Scientist: The target is a YjcQ family protein from Bacillota: MAKNDYYTVVYYVLSYLYECLKAGQKPKREILDLSTYPEKISDEYLIYIYKNLTNDKYLDGITFVSLPRLGIDKNLEYFKNYEDAVITPKGIEFLQENSLMRKAYDIVKDFKPW

The starting nanobody, numbered sequentially, is: QVQLVETGGGLVQPGGSLRLSCAASGFTFSDYVMGWARQVPGKGLEWVSYITDEGLIFYQDSVKGRFTISRDNAKSTVYLQMNSLKPEDTAVYYCATAEEGPGGEEGSMSWGQGTQVTVSS

Predicted complex (target, then binder):
Amino acid sequence: MAKNDYYTVVYYVLSYLYECLKAGQKPKREILDLSTYPEKISDEYLIYIYKNLTNDKYLDGITFVSLPRLGIDKNLEYFKNYEDAVITPKGIEFLQENSLMRKAYDIVKDFKPW
Amino acid sequence: QVQLVETGGGLVQPGGSLRLSCAASGFTFSDYVMGWARQVPGKGLEWVSYITDEGLIFYQDSVKGRFTISRDNAKSTVYLQMNSLKPEDTAVYYCATAEEGPGGEEGSMSWGQGTQVTVSS
């Protein structure tokens, strides 16, 4: 299981949000946008991950938006409001009961910045 | 009335630097995405950079690593620091304000009157 595998990144995001929730603290954007992640995560992969997390109802509070890119066919798309992100009870259940989350813990514990 | 006024353009040699400024008025500056677009001679208008209200920053690939966008919300001003300038950067540069649309839908842009940047020997 690699650092940039889907379930490794999911564990990183959900476990951070759960610690923020328990501490009564807002999450930091630079952790959630993966700009501080030990491996580079492409914009497309970041969007894929957060689209699935929101569609699966594991987290709330972030918004998918777009801006025009003149001279380029494809809009600039991204998530905003990372500091409003919150793990849901469904996300907590997934974090605690999914066997891949236990494997991801062993990887993430060595580099998590919180 | 929304106004965007660009300054800082001029003539510069290849490899040189310029800093563009854009003074904004008539709206709550800190709530809006700001950015830059340019009109290259003989080509259409093209996006250069955005800086969002949250401080997220995006660049067109051709300027990444050479240009730096920033904003000062207290002064209602957005900046574009342009380094390592090339003749292909020659254009009229427009300050822009933008509103995000929902994902999958087009947002909107408005821009000022522009400032000429000429990179030539």

All structures and binding effects here are predicted from modelled interfaces, not measured.

The first round pairs F58G with G103D. In the binder, CDR2's F58 rests on target L76 and Y78, and CDR3's G103 makes a backbone hydrogen bond with target F64. Is the variant expected to bind less well?

Colleague: Yes, much weaker binding is predicted. No reliable pose emerges. Losing the ring or constraining the flexible loop could each be responsible.

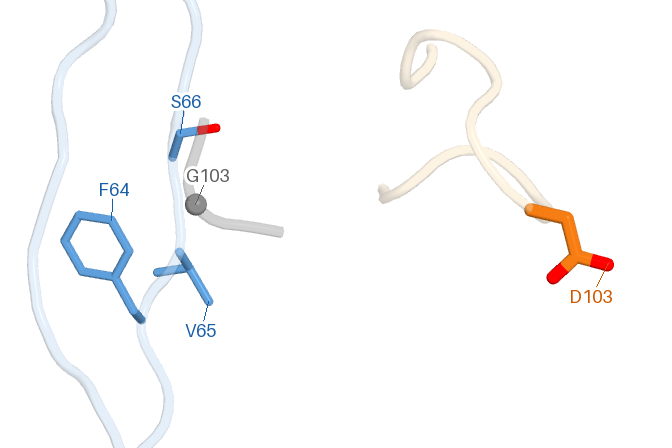
G103D overlaid on the earlier pose near target F64, V65 and S66, with the old residue gray, the new one orange and the target blue. These views use one predicted model apiece and draw its polar contacts as dashes; only those that persist from model to model count as bonds in the text.

Scientist: Next come T52G and G101K. Binder T52 touches target Y78, and G101 pairs backbones with target S66. Do they reduce predicted affinity?

Colleague: Yes, it seems to decrease. K101 keeps the backbone bond, but G52 has no lasting contact, and binder P102 loses its bond to S66. Thinner cover over Y78 may contribute.

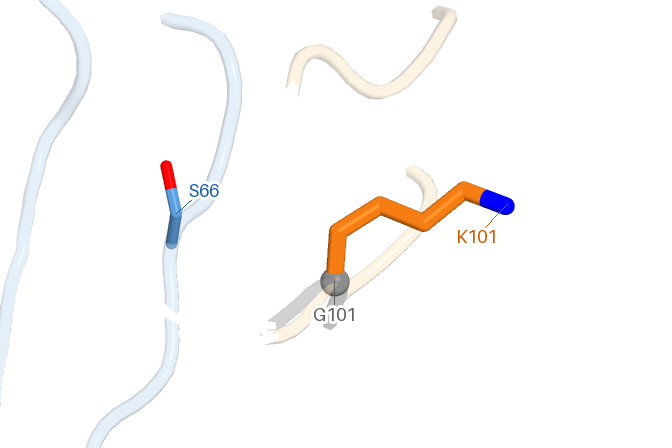
G101K beside target S66.

Scientist: Take F58V with E100W. Besides F58's contacts, this involves binder E100, which lies against target V65 and L67, hydrogen-bonds to Y78 and forms a salt bridge with K80. Does the modelled variant hold on more tightly?

Colleague: Seemingly not; its grip loosens greatly, with no dependable pose. Valine may cover too little, or tryptophan may crowd the target's strands.

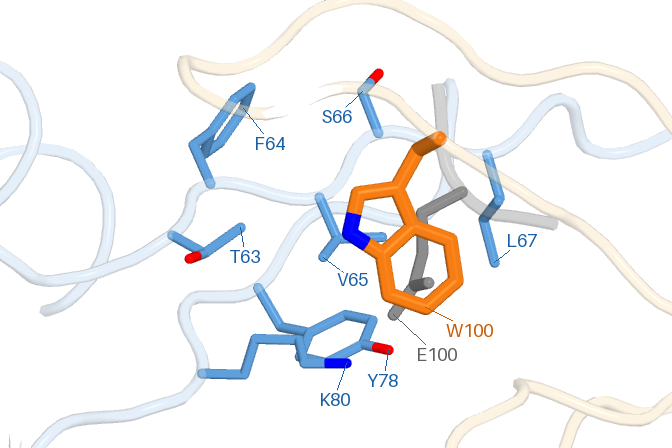
E100W among target V65, L67, Y78 and K80.

Scientist: G55T and E100D alter a binder glycine that grazes target R29 and that same glutamate. True or false: the variant would outperform the working design, still our starting sequence.

Colleague: False, it is predicted to underperform. T55 still only grazes R29. D100 keeps the K80 salt bridge but loses the other contacts, so that charge pair apparently isn't enough.

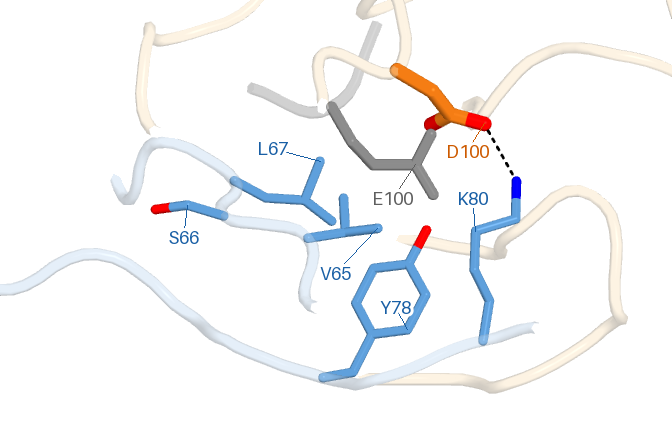
E100D near target V65, L67, Y78 and K80.

Scientist: Binder Y50, in CDR2, contacts target L67 and L76 and hydrogen-bonds to the P68 backbone. Is Y50V likely to strengthen binding?

Colleague: No, it probably weakens it. Valine retains only L76, and binder G101 and P102 lose their bonds to target S66. Tyrosine's reach and hydroxyl likely help seat this stretch of the target.

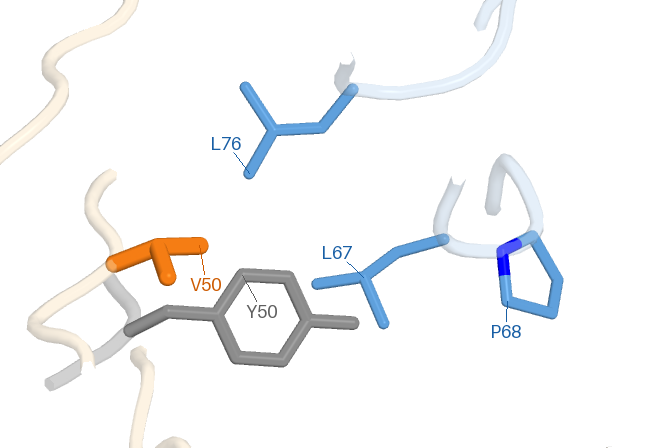
Y50V with target L67, P68 and L76.

Scientist: E100R reverses the charge facing target K80, and S108Y enlarges a CDR3 residue that skims target P68. Would one expect this variant to bind less well?

Colleague: Yes, far less well, and the model cannot place it confidently. Repulsion from K80 is plausible, as is crowding by either larger side chain.

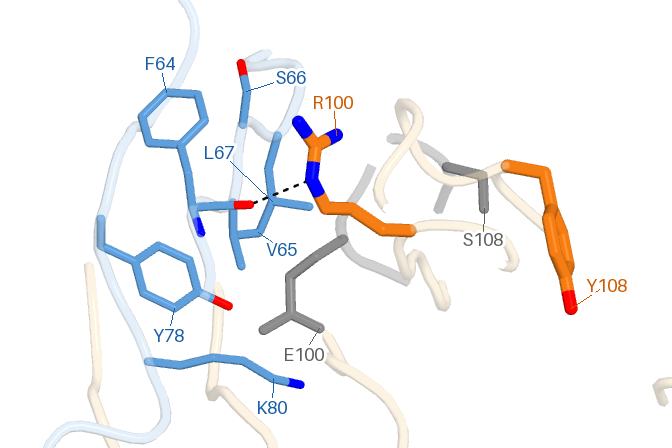
E100R and S108Y with target V65, S66, L67, Y78 and K80.

Scientist: Y50L, F58L and G103R replace both binder rings on target L76 and the glycine bonded to target F64. Do they reduce affinity?

Colleague: Yes, predicted affinity falls sharply, without a credible pose. Leucine stays hydrophobic but may not substitute for a flat ring; the arginine could also be responsible.

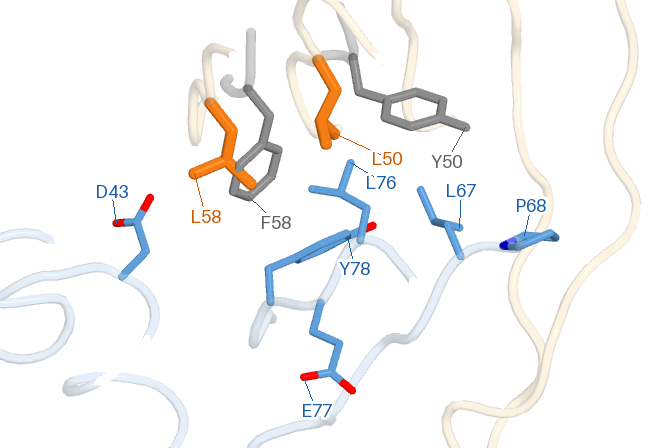
Y50L and F58L near target L67, P68, L76 and Y78.

Scientist: Now G55L, L56H and F58Y, all in CDR2. G55 brushes target R29, L56 leans on R29 and Y78, and F58 covers L76 and Y78. Is the predicted grip tighter?

Colleague: Seemingly not; it loosens drastically. Even with a ring at 58, no settled pose appears, leaving no contacts to tell the edits apart.

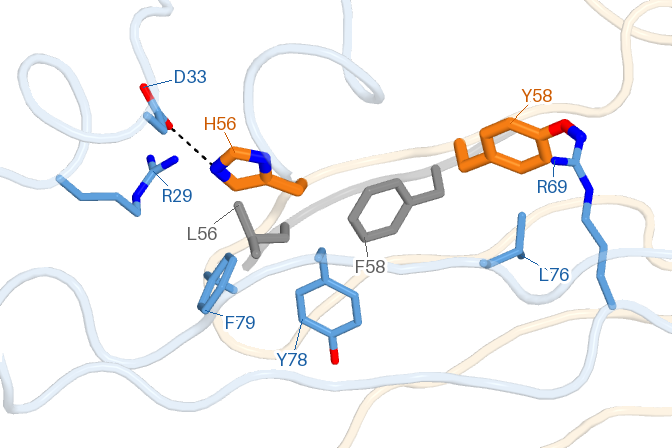
L56H and F58Y near target R29, L76 and Y78.

Scientist: Consider E54D, E100A and G107N. Binder E54 touches target K80 and bonds to the N81 backbone, E100 spans target V65, L67, Y78 and K80, and G107 skims target S66 and P68. True or false: this would outperform the working design.

Colleague: True, by prediction, and it becomes the working design. D54 gains a salt bridge and backbone bond with target R29. A100 touches only V65, and N107 nothing consistently. CDR3 gives up bonds to F64 and S66, while binder G104 gains one to target N75. The salt bridge from position 100 appears dispensable, though no single edit can take the credit.

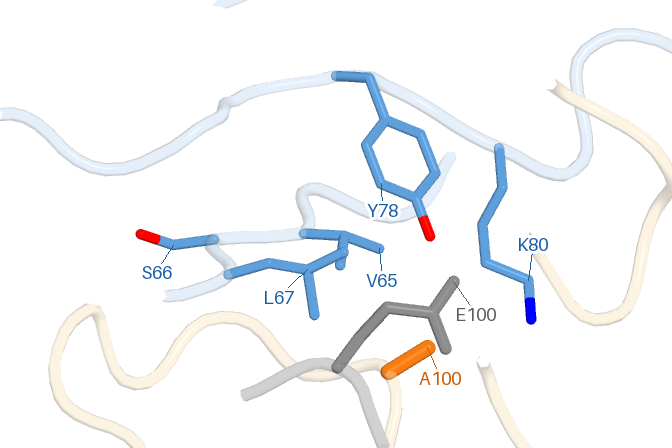
E100A near target V65, L67, Y78 and K80.

Scientist: Binder G103 now has no persistent target contact. Is G103P likely to strengthen binding?

Colleague: No, it probably weakens it greatly. Proline reaches target F64, but binder G104 loses target N75 and binder E106 leaves target P68. Its rigid ring may force an awkward shape on this version of the loop.

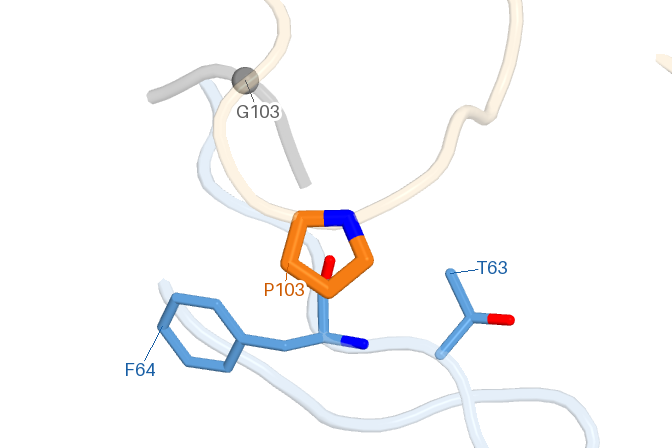
G103P beside target T63 and F64, with the earlier binder overlaid on the new pose.

Scientist: Next are L56Q, G101A and M109I. Binder L56 currently touches target Y78, G101 pairs backbones with S66, and CDR3's M109 contacts P68. Is poorer binding expected?

Colleague: No, comparable binding is predicted, and the working design stays. The pose shifts: Q56 bonds to the target's F79 backbone, I109 meets R69, and A101 loses S66. Gains in CDR2 may offset losses in CDR3.

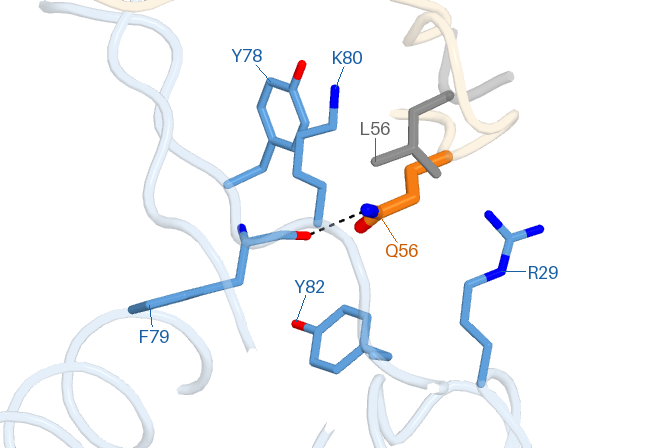
L56Q with target R29, Y78, F79 and Y82.

Scientist: What about Y50F, D53E and G101A? Binder Y50 contacts target L67, P68 and L76 and bonds to P68's backbone, D53 forms a salt bridge with K80, and G101 bonds to S66. Does affinity fall?

Colleague: Yes, steeply in the prediction. E53 keeps K80 and adds a bond to Y78, but the binder shifts, F50 retains only L76, and A101 loses S66. Binder W47 also loses its backbone bond with target L70. The missing tyrosine hydroxyl is one plausible cause.

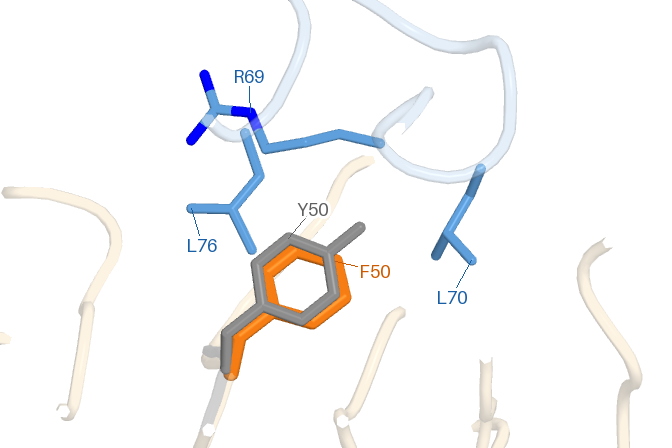
Y50F near target R69, L70 and L76, with the earlier binder overlaid on the new pose.

Scientist: V33I and M109I change a CDR1 residue against target L67 and the methionine against target P68. Does the modelled variant grip more tightly?

Colleague: Seemingly not; it is much looser. I33 adds target Y78 and I109 moves to L70, but binder Y50 loses L67, W47 loses packing against L70, and D54 its R29 salt bridge. Extra bulk at 33 might displace neighbouring contacts.

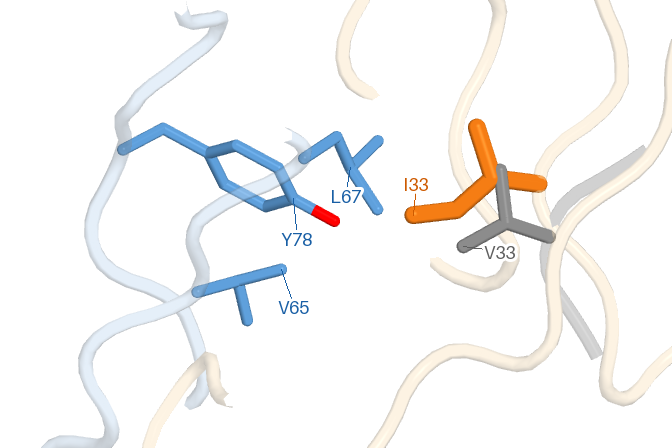
V33I among target V65, L67 and Y78.

Scientist: Now G101A and G103P come together. Binder G101 bonds to target S66, while G103 has no regular partner. True or false: the pair would outperform the working design.

Colleague: True, it is predicted to, and both edits carry forward. A101 keeps the S66 bond, P103 lies across target F64, V65 and S66, and binder A100 gains L67. Binder D54 exchanges its R29 salt bridge for a bond to N81's backbone. Since proline alone did badly, alanine probably favors a loop shape that accommodates it.

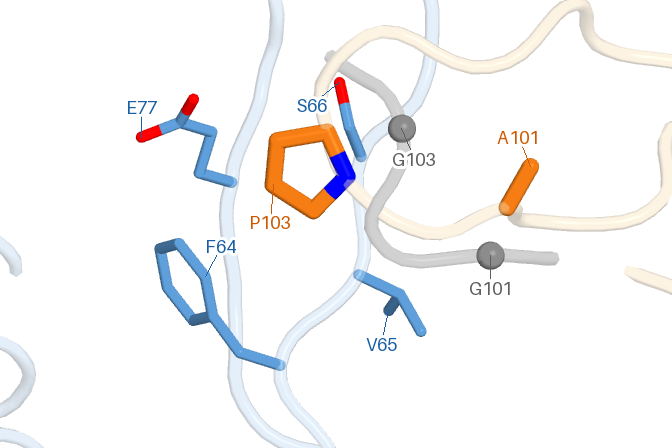
G101A and G103P along target F64, V65 and S66.

Scientist: Binder F58 still lies on target L76 and Y78. Is F58D likely to strengthen binding?

Colleague: No, it probably weakens it severely. The pose shifts, and aspartate forms a salt bridge with target K74, abandoning both former partners. A charge pair seems a poor trade for covering that hydrophobic patch.

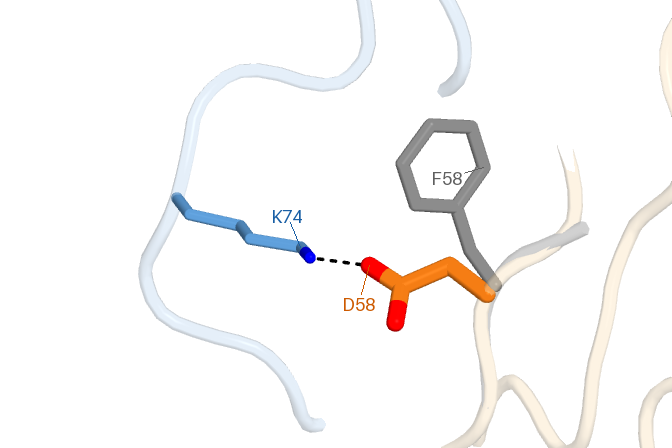
F58D with target K74, the earlier binder overlaid on the new pose.

Scientist: Binder L56 now touches target R29, D33 and Y78. With L56Q alone, is the variant expected to bind less well?

Colleague: No, better binding is predicted, and the edit joins the working design. Glutamine keeps R29 and Y78, adds Y82 and hydrogen-bonds to the F79 backbone, while binder G55 gains a backbone bond to R29. An amide likely suits this partly polar site, both packing and bonding. The earlier tie involved other edits and a different CDR3.

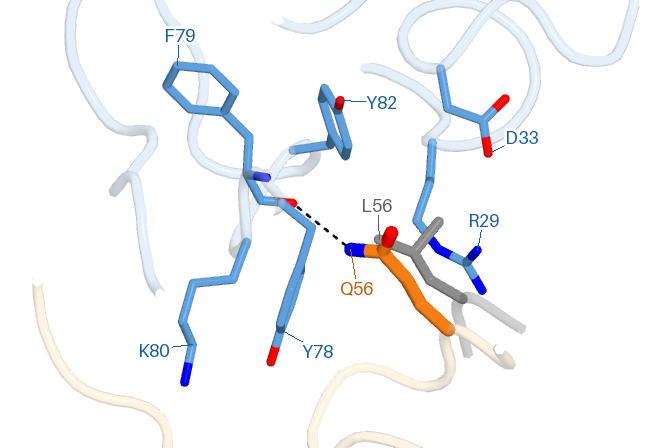
L56Q among target R29, D33, Y78, F79 and Y82.

Scientist: Q56L, A101T and M109N replace that glutamine, the alanine bonded to target S66 and the methionine on target P68. Do they reduce affinity?

Colleague: Yes, computed affinity drops heavily. T101 keeps S66, but L56 cannot bond to F79, and N109 moves to target L70, which loses packing from framework residues L45 and W47. The reversal at 56 likely costs something, and polar asparagine may unsettle the hydrophobic contacts.

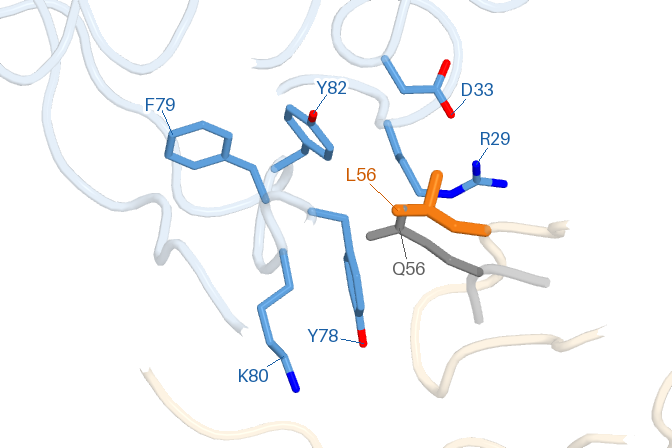
Q56L among target R29, D33, Y78, F79 and Y82.

Scientist: Take D54N and G55S. Binder D54 touches target K80 and bonds to N81's backbone, and G55's backbone bonds to R29. Is the modelled hold tighter?

Colleague: Seemingly not; it slackens greatly. N54 bonds to R29 through its backbone, while S55 only brushes it. Binder D53 loses its K80 salt bridge and Q56 its F79 bond. This turn may need the negative charge, glycine's flexibility, or both.

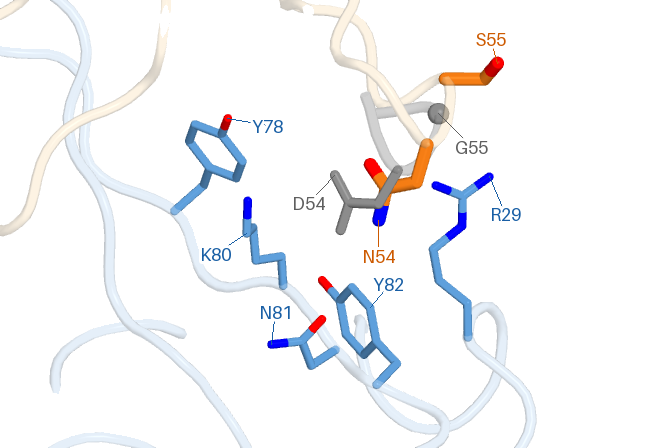
D54N and G55S near target R29, K80 and N81.

Scientist: Then Q56P, F58L and A101S, replacing the binder's contacts with target R29, Y78, F79 and Y82, with L76 and Y78, and with S66, respectively. True or false: this would outperform the working design.

Colleague: False, it is predicted to underperform badly, with no trustworthy pose. Proline removes the bonding amide and leucine the ring, though their effects can't be separated from serine's.

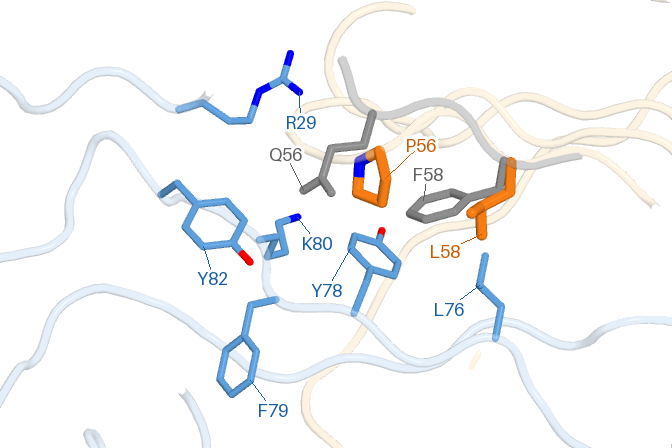
Q56P and F58L overlaid on the earlier pose near target R29, L76, Y78 and F79.

Scientist: Which design comes out best overall?

Colleague: The one carrying E54D, L56Q, E100A, G101A, G103P and G107N, predicted to bind far better than the start, with a confidently modelled interface: QVQLVETGGGLVQPGGSLRLSCAASGFTFSDYVMGWARQVPGKGLEWVSYITDDGQIFYQDSVKGRFTISRDNAKSTVYLQMNSLKPEDTAVYYCATAEAAPPGEENSMSWGQGTQVTVSS

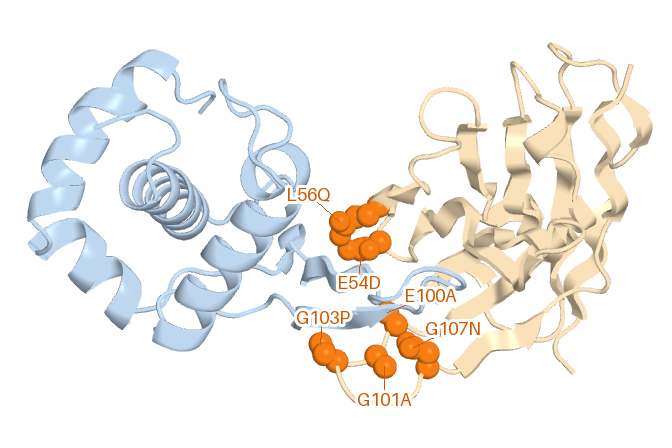
The final complex, with the target pale blue, the binder pale orange and the changed side chains as orange spheres.

Scientist: What does this target want from a binder?

Colleague: The predictions favor hydrophobic cover bordered by well-placed hydrogen bonds. Binder F58 covers target L76 and Y78, and Y50 combines a ring against L67 with a bond to P68's backbone. V33 and M109 add nonpolar contacts, while framework L45, W47 and W111 surround target L70.

In CDR2, they favor acidic 53 and 54 near target K80, glycine at 55, and glutamine at 56 reaching the F79 backbone. In CDR3, they favor small alanine at 100 and the A101–P103 pair along target F64 to S66, with N107 ultimately bonding to S66's backbone.

They disfavor replacing F58 or Y50, and proline at 103 without alanine at 101. Bulk at 100 and substitutions at 55 also look risky, though those only appear alongside other edits.